Student: The site on this BolA family protein from Alteromonadaceae features a tyrosine on a helix, beside a strand, and the binder is a nanobody.

Target: MEISEIEALLKDKLELTEVYVKGEGSHYTVIAVSDSFNKMSRVQRQQAVYGPLQDKISDGTMHAISIKTFSEADWQRERQFHLPQ

Starting nanobody: QVQLVESGGGSVQAGGSLRLSCAASGKISIIFSMGWFRQAPGKEREGVAALNTRGSSTYYADSVKGRFTVSLDNAKNTVYLQMNSLKPEDTALYYCAAGLNADLETLEPEDMLYWGQGTQVTVSA

Computed backbone of the complex, before any changes:
């Protein structure tokens, strides 16, 4: 499954400001940015990102998922540590 | 729903060993991390050790590195904590926990979705 397809799915379902997906084999890291996360607990943020991906997890397309979530302000400070640029 | 059942707690003298077990049942296909937390009287619950259920990455608190080993038996959906060279300061109620996130950079209670009831470990001088 293409990384860009996962990013598009998440952006379509979750009203994210930014999303980045990294793949290493069948293991994926999802970075999701939205101020909507400010009103959520850490587990709620995980569940929000996990929700759109459940079918792909269940059918084995995505074997393991690491989730990182940020507010827009936090992302401004942290993006240099997570993106290759 | 995921259910976690701990076992293996008990009393030992300092320098001794114990092995804790945590059997998971229910919708375990959604669990990407499993591990152990502990809480001593009057202290906050702290992360001890955890692993990625779908890979090889692990977390260990600095206070237990080299003494404790976390491992997983996939066939039994059971995570273990081997505790060697036990010290009185390891005395605590030990909890099994499971989460949706495979990221183990930190191990904090706020990241875990499911919890066991706890098993007591007491280490006497």

How should I read the mutants?

Tutor: All structures and binding effects here are computed predictions, not measurements. Each mutant is built on and compared with the incumbent, the best design so far. Mutations are always in the nanobody, and numbering is sequential along each chain, without an antibody scheme.

Student: Take L100F, A102S, E110D and D111E, in CDR3. Leu100 touches target Gln47 and Tyr50, Ala102 hydrogen-bonds backbone to backbone with target Ile65, and Glu110 rests against target Arg42, which Asp111 salt-bridges.

Tutor: This mutant is predicted to bind far worse. It has no reliable placement on the target, and no single mutation can be blamed.

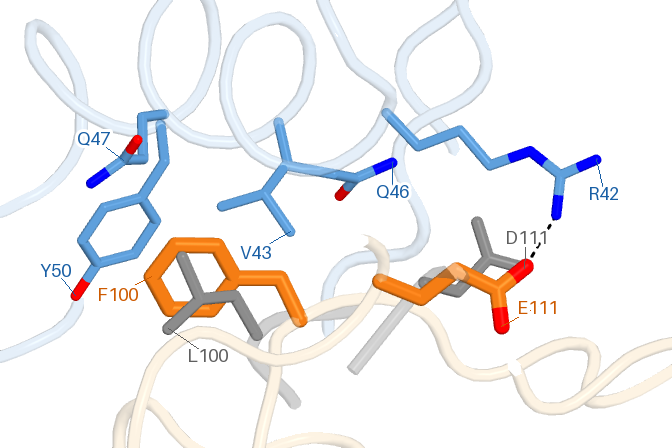
L100F and D111E near target Arg42, Gln47 and Tyr50, with old side chains gray, new ones orange and target residues blue. Dashes in these pictures mark polar contacts in a single prediction; only those that persist from model to model count as bonds in the text.

Student: What about E110D with L113D? Glu110 meets target Arg42, and Leu113 meets target Val43.

Tutor: The pair is predicted to be very damaging, leaving the binding mode uncertain. Putting a charge against a nonpolar valine may contribute.

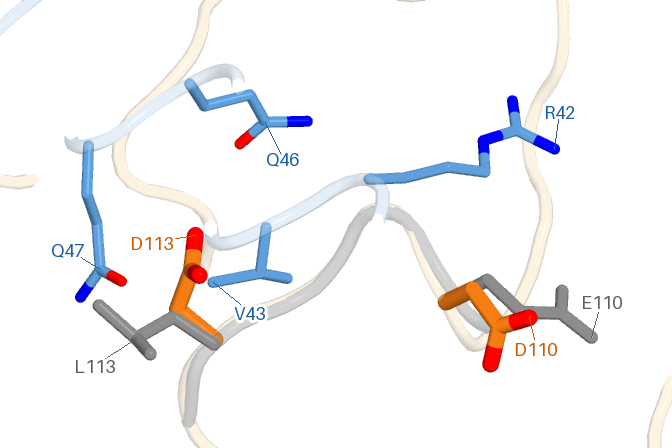
L113D and E110D, overlaid on the incumbent's pose, near target Arg42 and Val43.

Student: And L113Y alone, at that contact with target Val43?

Tutor: It is expected to be a weaker binder. Its position is unresolved, but a rigid ring may fit poorly there.

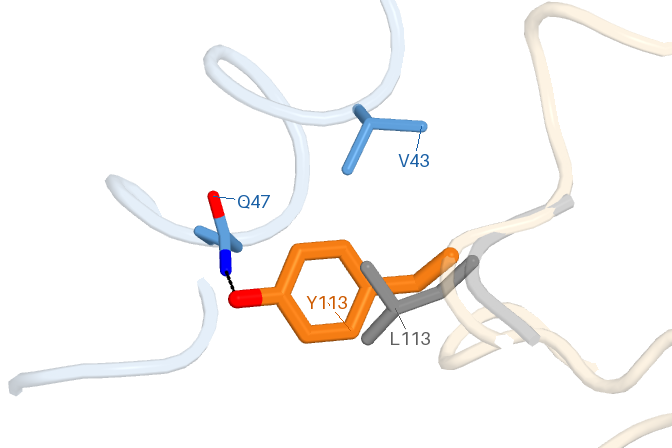
L113Y beside target Val43 and Gln47.

Student: Consider N52R with L113M. Asn52, in CDR2, has no lasting target contact, while Leu113 touches target Val43.

Tutor: The pair is predicted to be advantageous and becomes the incumbent. Arg52 touches and hydrogen-bonds to target His27, and Met113 spans target Val43 and Gln47. Longer, flexible side chains plausibly extend the interface, though either might supply the gain.

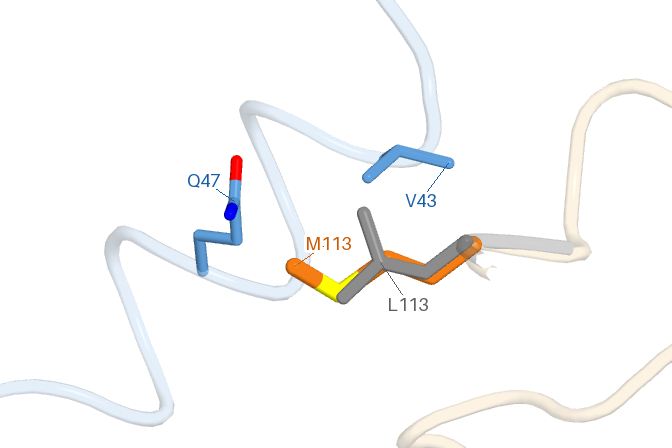
L113M beside target Val43 and Gln47.

Student: What does L100I do? Leu100 lies against target Gln47 and Tyr50.

Tutor: It is predicted to bind better and is carried forward. Ile100 keeps those neighbours and adds target Gln46, so branching nearer the backbone seems to suit the helix surface.

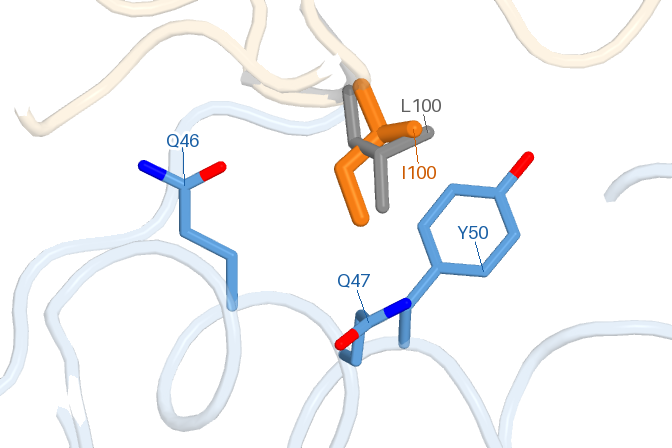
L100I with target Gln46, Gln47 and Tyr50.

Student: How about R54L and N101I? Arg54 touches target His63 and hydrogen-bonds to its backbone. Asn101 touches target Gln46 and Ile67, bonding to the latter's backbone.

Tutor: Expect a much weaker binder, with no dependable pose. Neither new side chain can form hydrogen bonds, a likely cost.

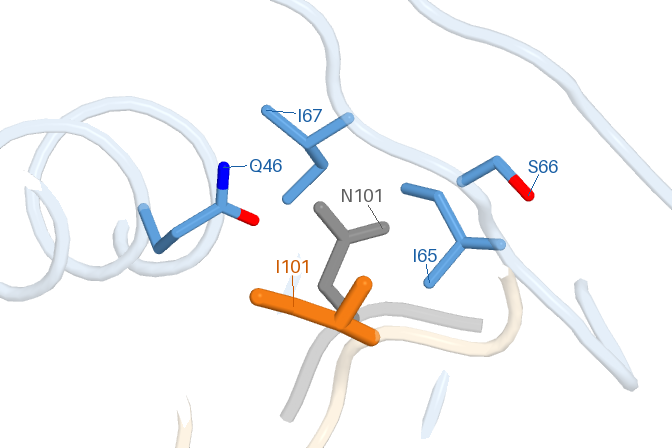
N101I with target Gln46, Ser66 and Ile67.

Student: Take A102L with D111Q. Ala102 pairs with target Ile65's backbone. Asp111 salt-bridges target Arg42 and has a backbone hydrogen bond with target Gln46.

Tutor: Predicted binding is far worse, and the complex is poorly defined. Neutral glutamine cannot keep the salt bridge, but the leucine may matter too.

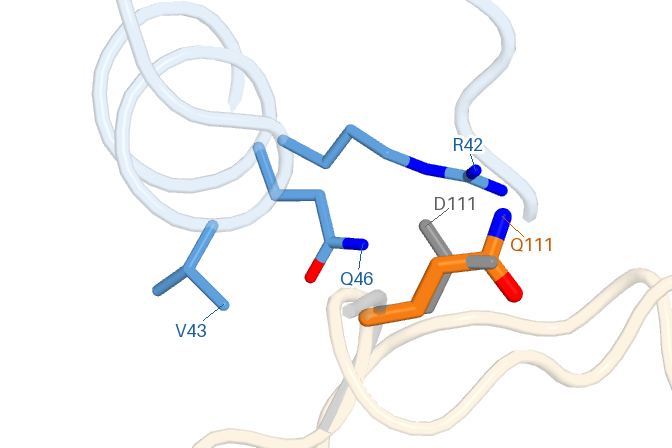
D111Q, overlaid on the incumbent's pose, near target Arg42 and Gln46.

Student: What of F32K in CDR1? Phe32 nestles against target Tyr50, Ile57 and Ala64.

Tutor: That is predicted to be damaging. Lys32 abandons those contacts and hydrogen-bonds to target His63's backbone, while the nanobody's Arg54 loses its own bond there. The largely nonpolar patch apparently suits phenylalanine better.

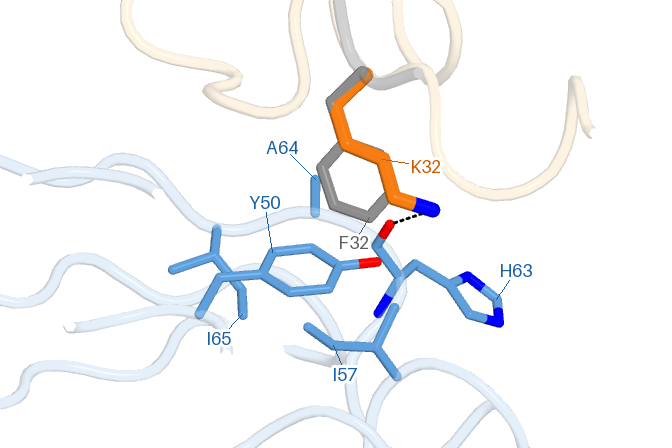
F32K with target Tyr50, Ile57, His63 and Ala64.

Student: And R54K with E110L? Arg54 bonds to target His63's backbone, and Glu110 leans on target Arg42.

Tutor: This is expected to be a weaker binder. Both new residues touch the same partners, but Lys54 lacks the hydrogen bond and Leu110 offers the arginine no opposite charge. Either could be responsible.

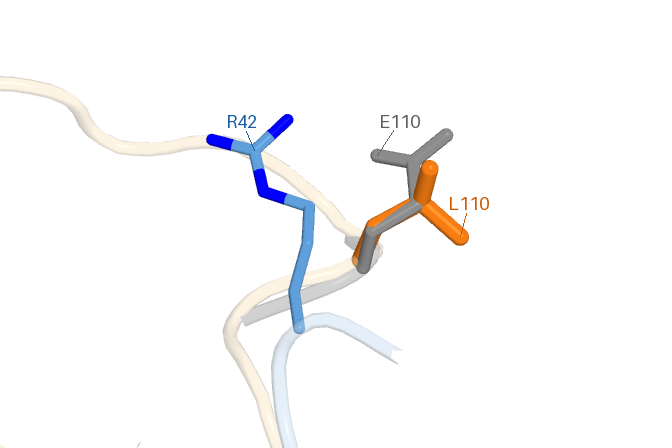
E110L beside target Arg42.

Student: Consider N101F with D103Y. Asn101 bonds to target Ile67's backbone, while Asp103 touches target Ser66 and salt-bridges target Lys68.

Tutor: They are predicted to be severely damaging, with no trustworthy pose. Bulky rings probably cannot replace those compact polar links to the strand.

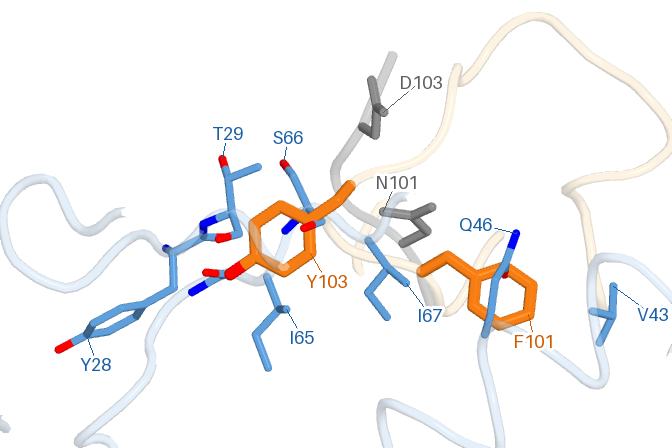
N101F and D103Y, overlaid on the incumbent's pose, near target Gln46, Ile65, Ser66 and Ile67.

Student: What about I30L and A102P? Ile30 touches target Tyr50, and Ala102 pairs with target Ile65's backbone.

Tutor: The mutant is predicted to bind much worse and cannot be placed reliably. Proline has no backbone NH and restricts the chain, which could disrupt pairing, although it is not tested alone.

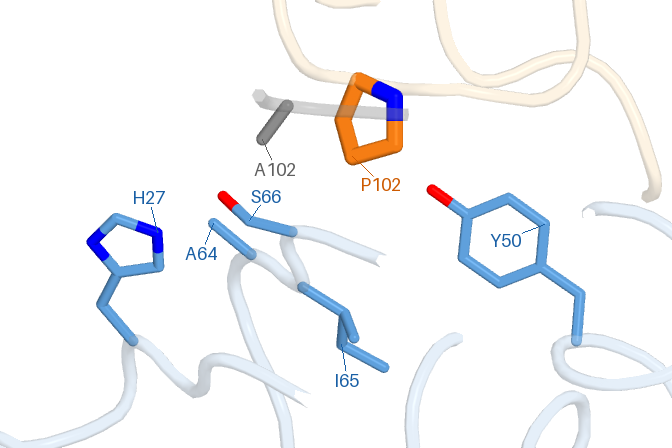
A102P with target His27, Ala64, Ile65 and Ser66.

Student: Take A102G, D103K, E105N and D111Y. Ala102 pairs with target Ile65, Asp103 and Glu105 salt-bridge target Lys68, and Asp111 salt-bridges target Arg42.

Tutor: A far weaker binder is expected, and its orientation is unclear. Stripping acids from a positive surface and adding a lysine is a plausible cause.

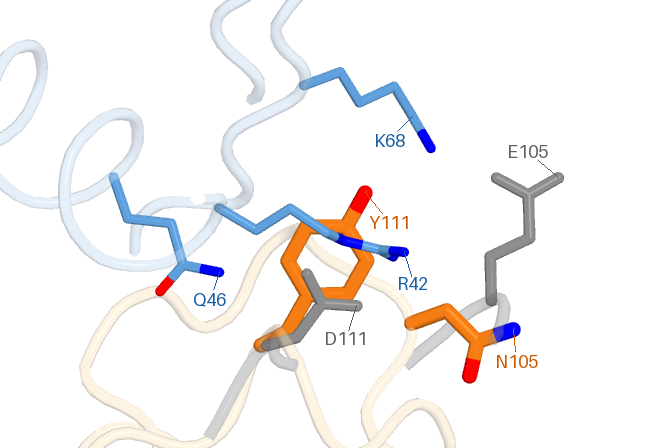
D111Y and E105N, overlaid on the incumbent's pose, near target Arg42, Gln46 and Lys68.

Student: How about S29F, I30D, G99K and A102E? Ser29 and Gly99 have no persistent contacts, Ile30 touches target Tyr50, and Ala102 pairs with target Ile65.

Tutor: The set is predicted to be advantageous and becomes the incumbent. Phe29 covers target Ile57 and Ser58, Asp30 keeps touching target Tyr50 and hydrogen-bonds to it, and Lys99 only grazes target Gln46. Glu102 retains the backbone pairing, lies along target Ala64, Ile65 and Ser66, and hydrogen-bonds to target His27.

Elsewhere, the nanobody's Asn101 gains a hydrogen bond to target Gln46, and its Asp103 leaves target Ser66. Broader coverage and added polar bonds probably help, but the credit cannot be divided.

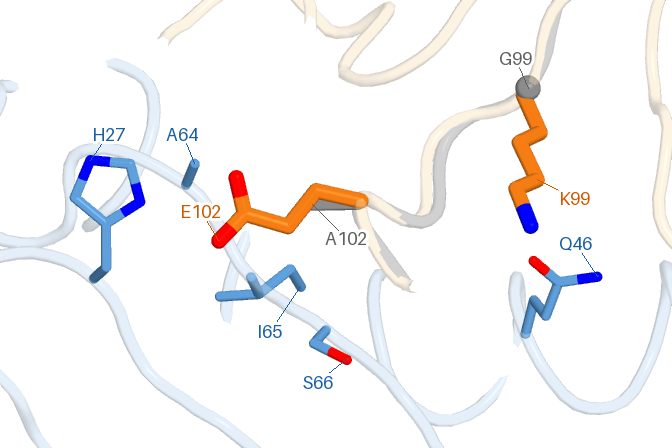
A102E and G99K with target His27, Gln46, Ala64, Ile65 and Ser66.

Student: And F29S with I100F? Phe29 covers target Ile57 and Ser58, while Ile100 meets target Gln46, Gln47 and Tyr50.

Tutor: This is predicted to bind worse. Ser29 loses hold, Phe100 keeps the same neighbours, and the nanobody's Glu108 loses its salt bridge with target Arg42. Lost coverage and extra bulk are both candidate causes.

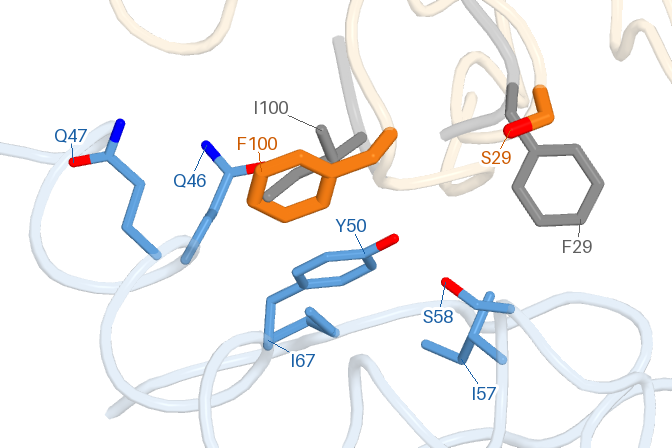
I100F and F29S with target Gln46, Gln47, Tyr50, Ile57 and Ser58.

Student: Consider D30M, F32Y, I100Y and E108R. Asp30, Phe32 and Ile100 all contact target Tyr50, and Glu108 salt-bridges target Arg42.

Tutor: The combination is predicted to be highly damaging, with no credible docking. Crowding around the tyrosine or repulsion between arginines could explain it.

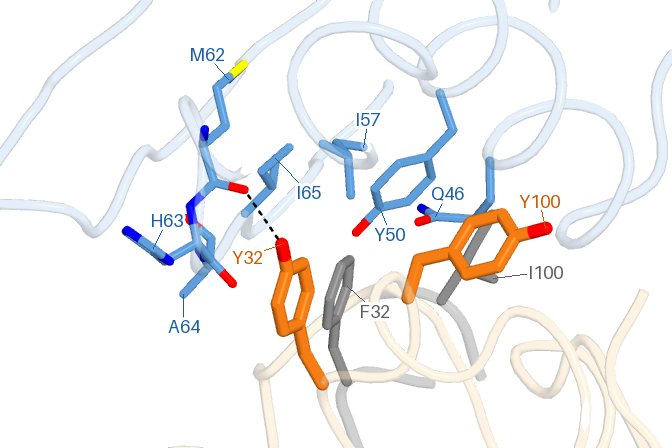
F32Y and I100Y with target Gln46, Tyr50, Ile57 and Ala64.

Student: What of F29V, F32S, R54Y and N101R? Both phenylalanines touch target Ile57, Arg54 bonds to target His63, and Asn101 bonds to target Gln46 and Ile67.

Tutor: Expect a much weaker binder, whose pose is undetermined. Nonpolar coverage shrinks while hydrogen-bonding residues change, so the causes are entangled.

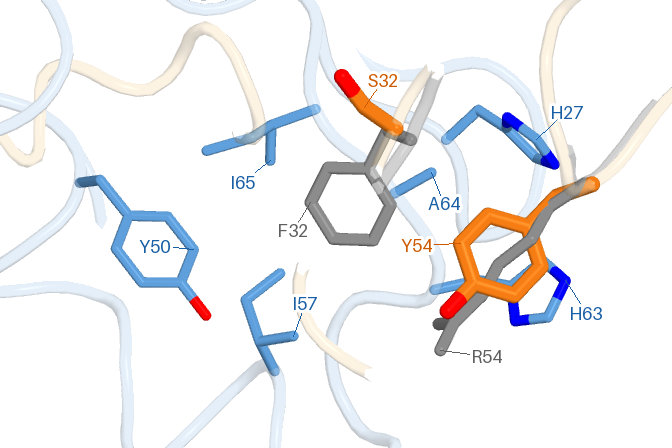
R54Y and F32S, overlaid on the incumbent's pose, near target Tyr50, Ile57, His63 and Ala64.

Student: And N101D alone? Asn101 touches target Gln46, Ser66 and Ile67, hydrogen-bonding to Gln46 and the Ile67 backbone.

Tutor: It is predicted to bind far worse. Asp101 still touches target Ser66 and bonds to the Ile67 backbone, but loses Gln46. The nanobody's Ile100, Glu102 and Asp103 also lose their links to target Gln47, Ser66 and Lys68, respectively. Replacing a neutral amide with a charge seems to unsettle the surrounding loop.

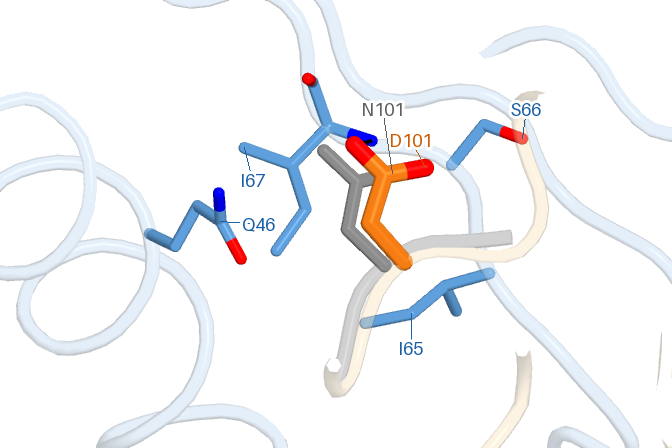
N101D with target Gln46, Ser66 and Ile67.

Student: What does F32W do? Phe32 sits among target Tyr50, Ile57, Ala64 and Ile65.

Tutor: It is predicted to be strongly damaging. Trp32 keeps those neighbours and the nanobody's Asp103 regains target Ser66, but its Phe29 loses target Ile57 and Ser58. The larger ring may push that neighbour away.

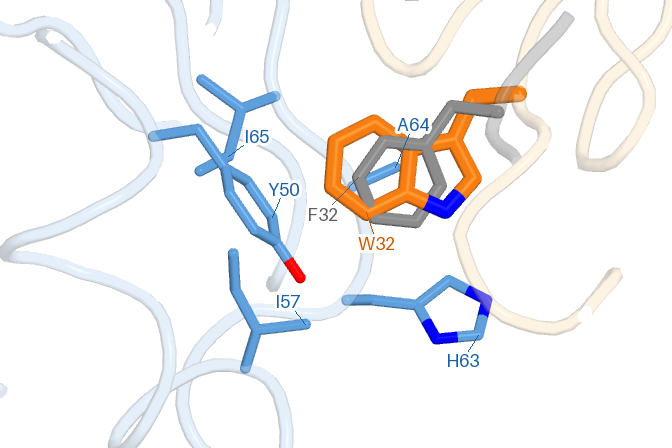
F32W with target Tyr50, Ile57, Ala64 and Ile65.

Student: Which design is best overall?

Tutor: The incumbent carrying S29F, I30D, N52R, G99K, L100I, A102E and L113M. It is predicted to bind far better than the start, with a confidently modelled interface.

Final nanobody: QVQLVESGGGSVQAGGSLRLSCAASGKIFDIFSMGWFRQAPGKEREGVAALRTRGSSTYYADSVKGRFTVSLDNAKNTVYLQMNSLKPEDTALYYCAAKINEDLETLEPEDMMYWGQGTQVTVSA

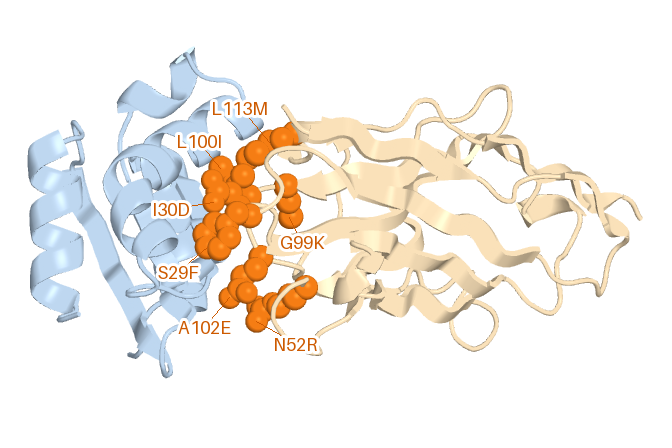
The final complex, target pale blue and nanobody pale orange, with side chains that differ from the start as orange spheres.

Student: So what does this target want?

Tutor: The predictions favor closely fitted nonpolar side chains around target Tyr50: phenylalanine at nanobody position 32 and isoleucine at 100. Along the target's strand, they favor a neutral asparagine at 101 and backbone pairing at 102. Those preferences at 32, 100 and 101 rest on single mutations.

With support only from combined mutations, they favor nanobody Phe29 over target Ile57, Asp30 bonding to target Tyr50, Glu102 reaching target His27, Arg54 bonding to target His63, and Met113 against target Val43. They likewise favor acids at 103 and 105 facing target Lys68, and at 108, 110 and 111 facing target Arg42.

They disfavor lysine or tryptophan at 32, aspartate at 101, tyrosine at 113 and, less certainly, removing the acids that meet the target's positive charges.